# Mutating an antibody Fv against prefoldin subunit alpha

The target was prefoldin subunit alpha from an Archaeoglobi archaeon: MEKNESLRALQLLASQAEAIVQQMNVIQGAISEARETIEAMKALEAPSEILYPLGSGVYLQGEVKSAENVLMSVGSGVVVKKSREDAISVLEERIKEMTKRLEELATRYNEISAEVEKIRAQLEEKK

The starting binder was an antibody Fv: VH: EVQLQQSGPELVKPGASVKISCKTSGYLFGYQYLYWVKQSLGKSLEWIGGNNPGLNTTTYKQFFKGKATLTVDKSSSTAYMELRSLTSEDSAVYYCARGNSIMDFAMDFWGQGTSVTVSS VL: DIVMTQSQKFMSTSVGDRVSVTCKSSQNLINFLAWYQQKPGQSPKALIYSISNRFSGVPDHFTGSGSGTDFTLTISNVQSADLAEYFCQQGFVRPLTFGGGTKLEIK

Predicted starting complex, target first:
């Protein structure tokens, strides 16, 4: 492989690897958020005081009147009422799916990393 | 935030071994190279070697083969360097550093350093 | 192994000046050249990769230039916080190698 062709291949592969890591970071953030929400629901008591954000650092003071049920978004603008236990179970299943996606991305990343190492080794031998 | 936290200073006798840790946080361990660098007093930086945790591979500068052993523990996001058969020539500050990318071997984040002093 | 040479071990300058730190490699690096700053008592901090690209958070008064085997880190409008030692590093082939360093003093 010519030196210029090898450098172009490395740049393409590195760009692909970077994109995969960015996707993994987004998914890891979503997993962390879901875990924090589960912990918040487990710790939630009623009645309790809350701050409702209006945005730009402005809040309304509110009260949680019941903690047995929550309203949960299920896609397409649809919100359903679920027991706290059922909502936790849905979030746990979402975390499972996201974790599986992370594993798939990690496999793809390792394939790219191995290819980069092969090309790198060729460049190091020719020098 | 990316952080590389190294174990504390070591004062050891000649012939002993030391194992330095580098605990990482703030990024996905295993998807960046991790390097070790030696800095002796009044001297420049010297690359010891590095790990690719995703492929579980290790590369050493030839001089450090037999002196250093580089390992990783993915479950704790921690890299280790063991230095054996210490002499006064091994007295230095040792850094771990994260690779910038799999294409470029630049080092974007550095640990705080671990001072190793070998004295009789 | 690729030898990295910083011929100026010490440089003295004043706040507001423009300073150039030079680095020469024994082989063509293409663009795999990085610069690091090490302040007294601290670990190295990444400044520049690929000759001229600043890492996130690095002030724009640090500029990298050069090609092939000759490279320059330019510090414009020097500030007292720029008191440090500066190292170049080739990231092209293993073993990775560093320049000997250039210590910048601020008067």
């Amino acid at each position: 492989m010519e030196k210029n062709e090898s450098l172009r291949a490395l740049q393409l592969l590195a760009s692909q690897a970077e994109a995969i890591v960015q996707q993994m970071n987004v998914i890891q953030g979503a997993i962390s958020e879901a875990r924090e929400t589960i912990e918040a629901m487990k710790a939630l008591e009623a009645p309790s005081e809350i701050l409702y954000p209006l945005g730009s650092g402005v809040y309304l003071q509110g009260e949680v009147k019941s903690a047995e049920n929550v309203l949960m978004s299920v896609g397409s603008g649809v919100v359903v009422k679920k027991s706290r236990e059922d909502a936790i179970s849905v979030l746990e299943e979402r975390i499972k799916e996201m974790t599986k996606r992370l594993e798939e991305l990690a496999t793809r990343y390792n394939e790219i990393s191995a290819e980069v190492e092969k090309i790198r080794a060729q460049l190091e031998e020719k020098k | 935030e990316v952080q590389l936290q190294q174990s504390g200073p070591e004062l050891v006798k000649p012939g002993a071994s030391v194992k330095i840790s580098c605990k990482t946080s703030g990024y996905l361990f295993g998807y960046q190279y991790l390097y070790w660098v030696k800095q002796s007093l009044g001297k420049s930086l010297e690359w010891i070697g590095g790990n690719n945790p995703g492929l579980n591979t290790t590369t050493y500068k030839q001089f450090f083969k037999g002196k250093a052993t580089l390992t990783v523990d993915k479950s704790s996001s921690t890299a280790y360097m063991e230095l054996r058969s210490l002499t006064s020539e091994d007295s230095a500050v040792y850094y771990c550093a994260r690779g910038n990318s799999i294409m470029d071997f630049a080092m974007d984040f550095w640990g705080q350093g671990t001072s190793v002093t070998v004295s009789s | 192994d690729i030898v990295m040479t910083q011929s100026q071990k010490f440089m003295s300058t004043s706040v507001g000046d423009r300073v150039s730190v030079t680095c020469k490699s024994s082989q063509n690096l293409i663009n795999f050249l990085a610069w690091y700053q090490q302040k007294p008592g601290q670990s190295p901090k990444a400044l520049i990769y690929s000759i001229s690209n600043r890492f996130s958070g690095v002030p724009d008064h640090f500029t990298g230039s050069g090609s092939g085997t000759d490279f320059t880190l330019t510090i414009s409008n020097v500030q007292s916080a720029d008191l440090a030692e500066y190292f170049c590093q080739q990231g092209f082939v293993r073993p990775l190698t560093f320049g000997g360093g250039t210590k910048l003093e601020i008067k």

The site was helical, combining target residues between K3 and M24 with others between A106 and E124. The heavy loops covered a largely nonpolar surface including L10, A14, M24, Y109 and V116, and both chains reached a charged patch formed by E117, R120 and E124.

Binder residues are labelled heavy or light and numbered sequentially along each chain. All structures and binding outcomes here were predicted by a model, not measured.

## Variant 1

Light F92M changed a CDR-L3 residue whose backbone hydrogen-bonded to target R120. Computed binding stayed about the same, and the starting design remained the incumbent, or best design so far. Methionine kept the bond, which needed no particular side-chain atom.

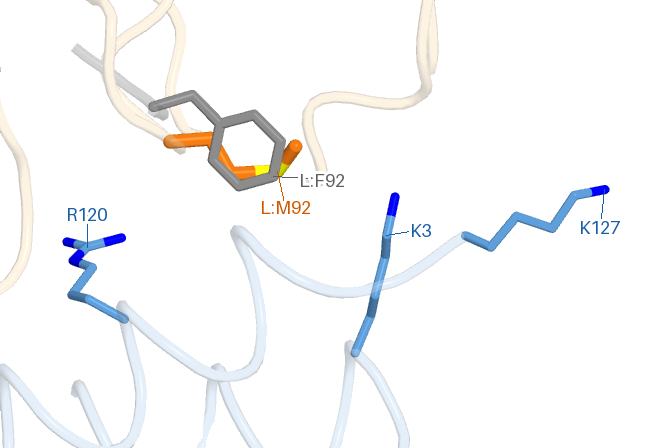
Light F92M beside target K3, R120 and K127, with the old side chain gray, the new one orange and target residues blue. Here and below, any dashes link polar atoms that lie close in one sampled model; the text goes by what most predictions agree on, which may be fewer bonds.

## Variant 2

Heavy L28D/G30N/Y31I/Y33L rewrote CDR-H1. Heavy L28 had rested on target M24, G30 had grazed Y109, Y31 had contacted M24, A106 and Y109, and Y33 had hydrogen-bonded to E117.

The modelled interface deteriorated sharply, leaving no reliable placement. A charge beside nonpolar target M24 or the loss of heavy Y33's hydroxyl may have contributed, but the effects could not be separated.

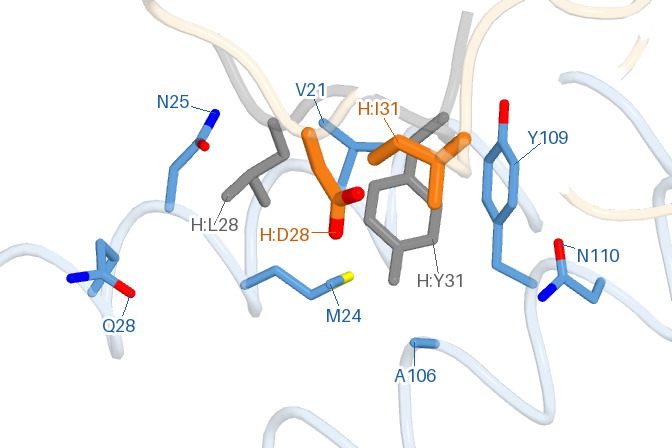
Heavy Y31I/L28D near target M24, A106 and Y109.

## Variant 3

Heavy G30A/M103T replaced the glycine near target Y109 and a CDR-H3 methionine lying against target L10, Q11 and A14. By the model, binding was about as likely as before, and the incumbent stayed.

Heavy A30 made no consistent contact. Heavy T103 traded target Q11 for V116 and kept its backbone bond to R120, while heavy I102 gained target S113. The gains and losses may have balanced.

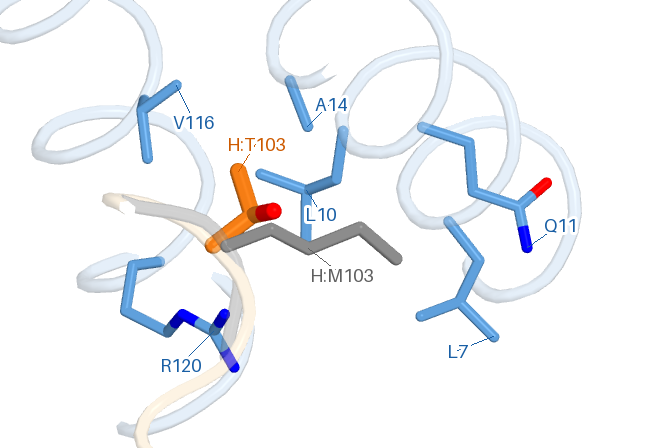
Heavy M103T among target L10, Q11, A14, V116 and R120.

## Variant 4

Heavy Y31L/L55M altered the tyrosine on target M24, A106 and Y109 and a CDR-H2 leucine on target N110, S113 and A114. The pair was predicted to destabilize the complex.

Heavy L31 lost target A106, heavy M55 lost N110, and light R94 lost its packing and backbone bond with E124. Gains elsewhere, including backbone bonds to target N110 and R120, apparently did not compensate.

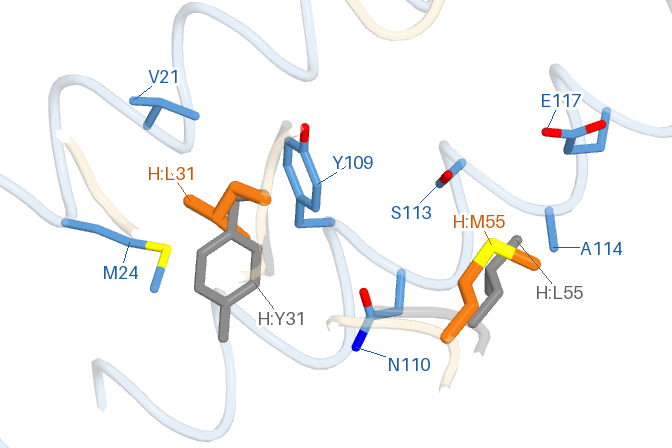
Heavy Y31L/L55M near target M24, Y109, N110 and S113.

## Variant 5

Light R94K exchanged a CDR-L3 arginine that formed salt bridges with target E117 and E124. Computed binding hardly moved, and arginine was retained.

Lysine merely brushed target E124. New hydrogen bonds from heavy N52, heavy G54 and light G91 may have offset the missing salt bridges.

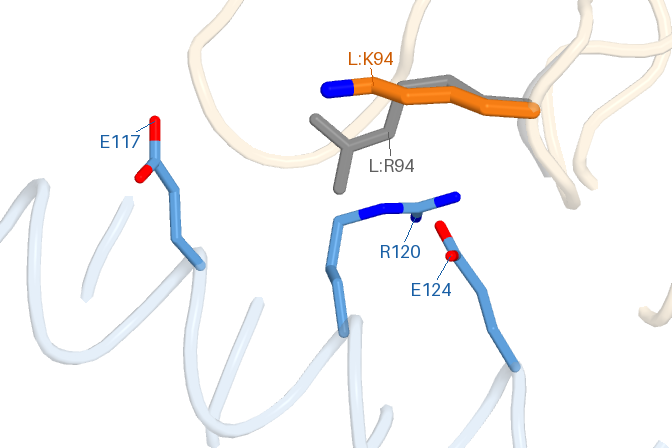
Light R94K beside target E117, R120 and E124.

## Variant 6

Heavy L28F/Y31W/I102N came with light I30V. Heavy L28 and Y31 had shared target M24, heavy I102 had touched A14, A17 and V116, and light I30 had met K3 and L7.

The model found this variant far less likely to bind and could not position it with confidence. Polar asparagine may have suited its nonpolar surroundings poorly, or tryptophan may have crowded CDR-H1.

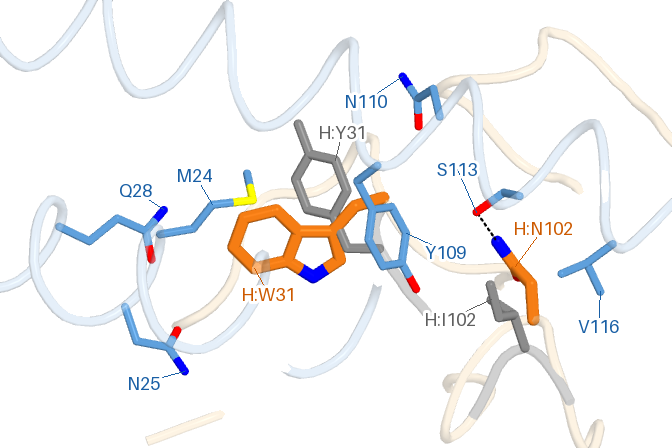
Heavy Y31W/I102N near target M24, Y109, S113 and V116.

## Variant 7

Heavy I102L moved a branch in the CDR-H3 side chain touching target A14, A17 and V116. The modelled interface improved, making this the incumbent.

Leucine lay against target Y109, S113 and V116. Because the two side chains match in size and are both hydrophobic, shape probably explained the gain.

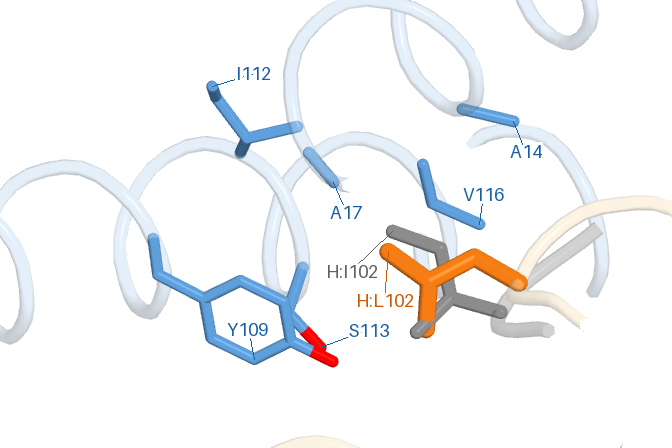
Heavy I102L among target A14, A17, Y109, S113 and V116.

## Variant 8

Heavy Y31A removed the ring from a residue contacting target M24, A106 and Y109. Computed binding went down steeply.

Alanine kept the backbone bond and packing with target Y109 but reached neither M24 nor A106. In this background, the lost nonpolar contact seemed costly.

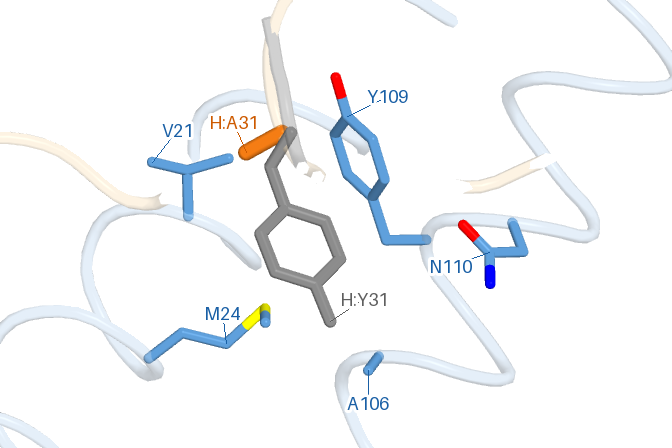
Heavy Y31A beside target M24, A106 and Y109.

## Variant 9

Heavy Y31A/Y33R paired the same truncation with replacement of the tyrosine hydrogen-bonded to target E117. The result was less likely to bind than the incumbent, by the model.

Heavy A31 kept only its backbone bond, while heavy R33 formed a salt bridge with target E117. That pairing, with added light-chain contacts to target K3 and R120, may explain why the decline was milder than in variant 8.

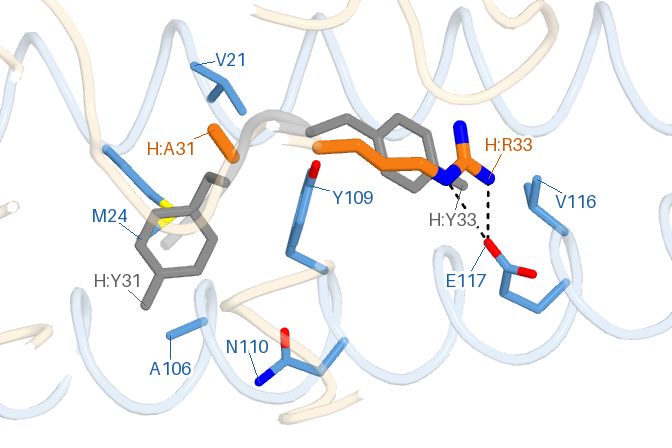
Heavy Y31A/Y33R near target M24, Y109 and E117.

## Variant 10

Heavy Y31A/F105L again shortened the tyrosine on target M24, A106 and Y109, and changed a CDR-H3 phenylalanine resting on target R120. Together the mutations were predicted to stabilize the complex, and both entered the incumbent.

Heavy A31 held target Y109, heavy L105 still met R120, and heavy G54 gained a backbone bond to N110. Only heavy F105L distinguished this design from variant 8, so it accounted for the recovery. Leucine may have let the loops settle differently, although the contacts scarcely explained so large a reversal.

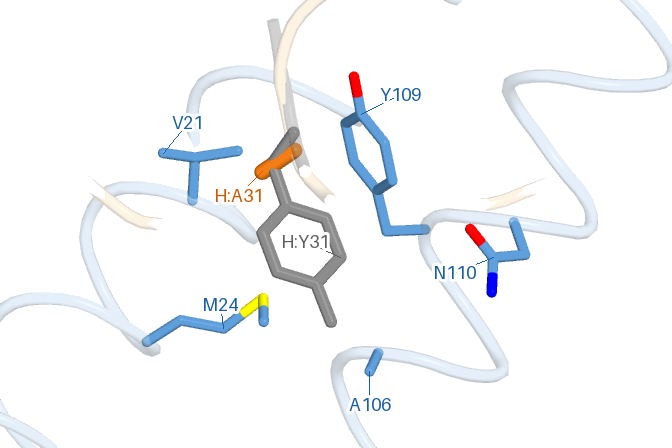
Heavy Y31A with target M24, A106, Y109 and N110.

## Variant 11

Heavy G30R/G54S/L102W was combined with light F92V. Heavy G30 had skimmed target Y109 and N110, heavy G54 had bonded to N110, and heavy L102 had nestled among A17, Y109, S113 and V116. Light F92 had contacted target L7 and R120.

The modelled interface deteriorated greatly. Heavy W102 touched only target A14 and lost a backbone bond to R120, and light V92 lost L7. Heavy S54 engaged target Y109 and N110, while heavy R30 made only glancing contact. Tryptophan was plausibly too bulky for leucine's niche, though it was not tested alone.

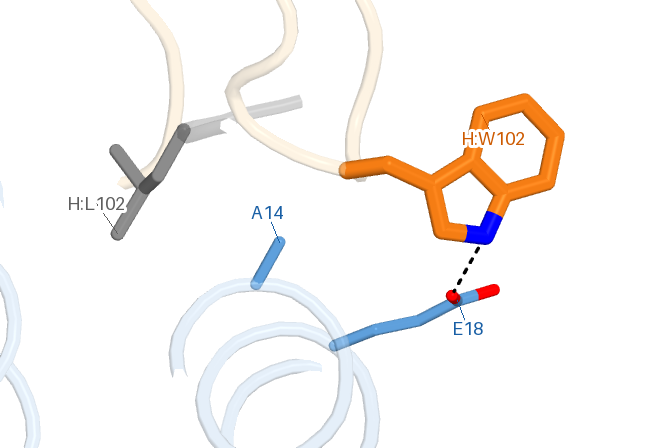
Heavy L102W near target A14 and E18, with the old binder superimposed on the new pose.

## Variant 12

Heavy L102K/L105F replaced the leucine in that niche and the leucine on target R120. Computed binding fell a long way.

The binder shifted, heavy K102 moved to target A14 and E18, and heavy L28 lost M24 and N25. Burying lysine's charge was probably unfavorable. However, heavy L105F alone would have recreated variant 8, so lysine could not take all the blame.

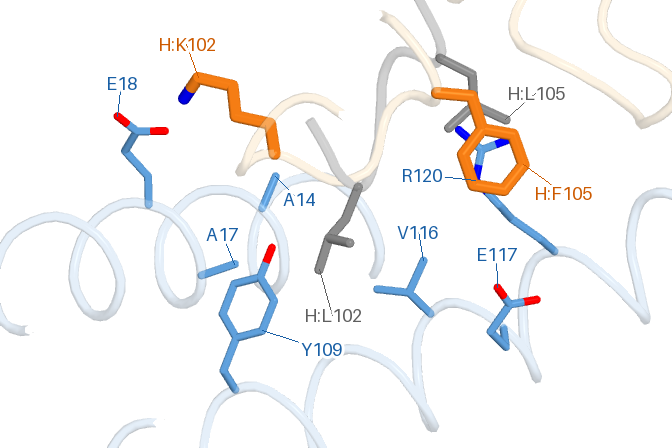
Heavy L102K/L105F near target A14, E18, V116 and R120.

## Variant 13

Heavy L105I substituted an isomer for the leucine against target R120. This was predicted to destabilize the complex severely, and no dependable pose emerged. Isoleucine branches closer to the backbone than leucine or phenylalanine, which may have disturbed CDR-H3.

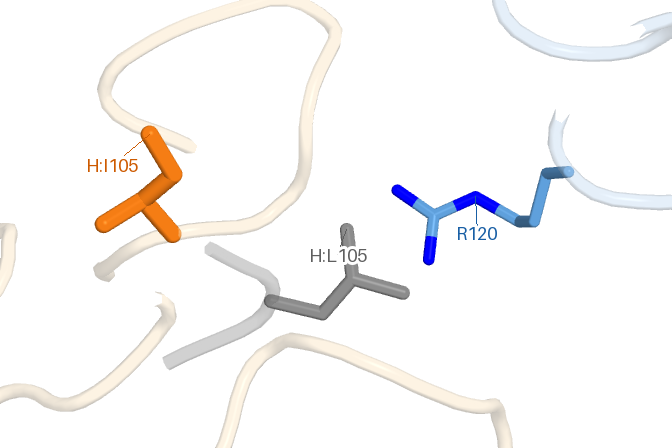
Heavy L105I beside target R120.

## Variant 14

In light F32Y/F92M, the first phenylalanine had grazed target L7, and the second had rested on L7 and bonded to R120. The modelled interface was about as good as before, leaving the incumbent in place.

Light Y32 remained marginal, and light M92 lost target L7 but kept the backbone bond. Light R94 approached the like-charged target R120. Neither phenylalanine appeared essential.

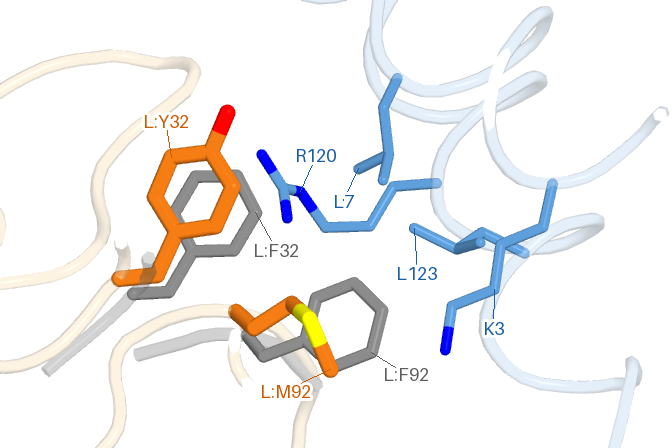
Light F32Y/F92M near target K3, L7, R120 and L123.

## Variant 15

Heavy L28F/Q32A/M103Y accompanied light V93I. Heavy L28 had contacted target M24, N25 and Q28, heavy Q32 had brushed Y109, and heavy M103 had covered L10, Q11 and A14. Light V93 had touched target E124.

Computed binding went up, and all four mutations joined the incumbent. Heavy F28 kept leucine's partners and also reached target L102. Heavy Y103 gave up target A14 but retained its backbone bond to R120, while heavy A32 and light I93 kept their predecessors' contacts. Broader packing by phenylalanine was a possible cause, but no variant isolated it.

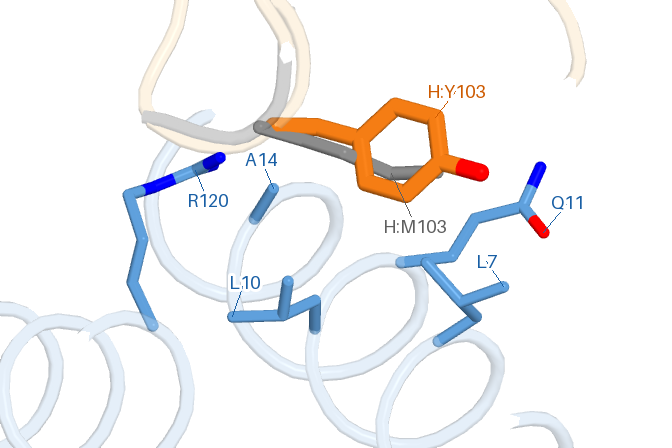
Heavy M103Y among target L10, Q11, A14 and R120.

## Variant 16

Heavy F28I/L105R replaced the ring on target M24, N25, Q28 and L102 and the leucine on target R120. Binding became far less likely, by the model, which gave no trustworthy arrangement. Repulsion between heavy R105 and target R120 was a reasonable suspect, as was reduced packing at heavy position 28.

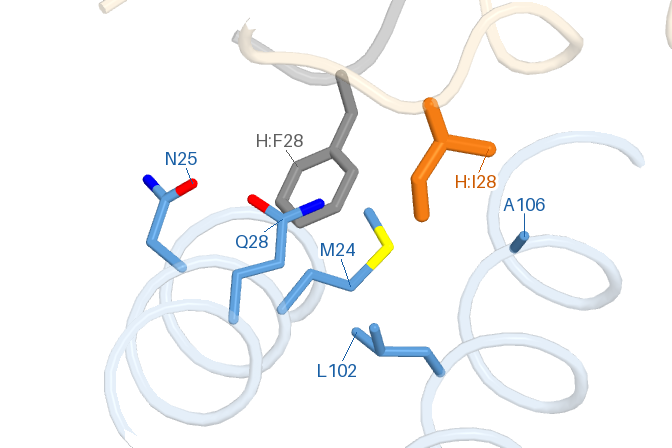
Heavy F28I near target M24, N25, Q28 and L102.

## The final design

Variant 15 was best overall, with a confidently modelled interface and far better predicted binding than the start. It carried heavy L28F/Y31A/Q32A/I102L/M103Y/F105L and light V93I.

Its sequence was: VH: EVQLQQSGPELVKPGASVKISCKTSGYFFGAAYLYWVKQSLGKSLEWIGGNNPGLNTTTYKQFFKGKATLTVDKSSSTAYMELRSLTSEDSAVYYCARGNSLYDLAMDFWGQGTSVTVSS VL: DIVMTQSQKFMSTSVGDRVSVTCKSSQNLINFLAWYQQKPGQSPKALIYSISNRFSGVPDHFTGSGSGTDFTLTISNVQSADLAEYFCQQGFIRPLTFGGGTKLEIK

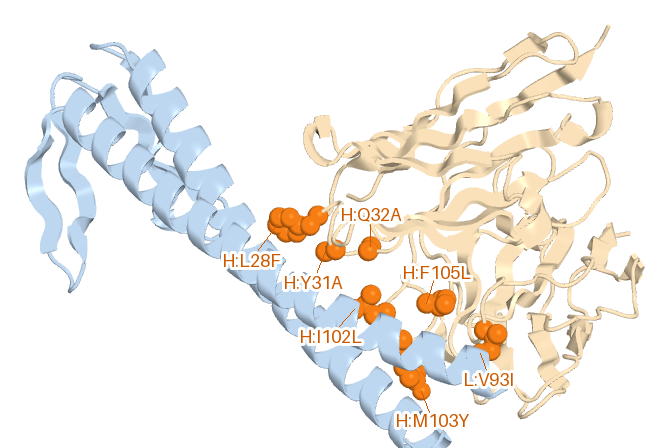
The final complex, with the target pale blue, the binder pale orange and side chains differing from the start as orange spheres.

## What the target wants from a binder

The predictions favored precisely shaped hydrophobic side chains in CDR-H3: leucine at heavy 102 against target Y109, S113 and V116, and leucine at heavy 105 against R120. Aromatics fitted at heavy 28 and 103, though their separate contributions were unresolved. Alanine at heavy 31 was favored only alongside heavy L105.

Around this core, heavy Y33 and N52 supplied polar side chains for target E117 and S113, and backbone bonds held Y109, N110 and R120. The light chain was more permissive, accepting tyrosine at 32, methionine at 92 and lysine at 94.

The predictions argued against isoleucine at heavy 105. Less directly, since these mutations came in groups, they also disfavored arginine there, aspartate at heavy 28, and polar, charged or very bulky residues at heavy 102.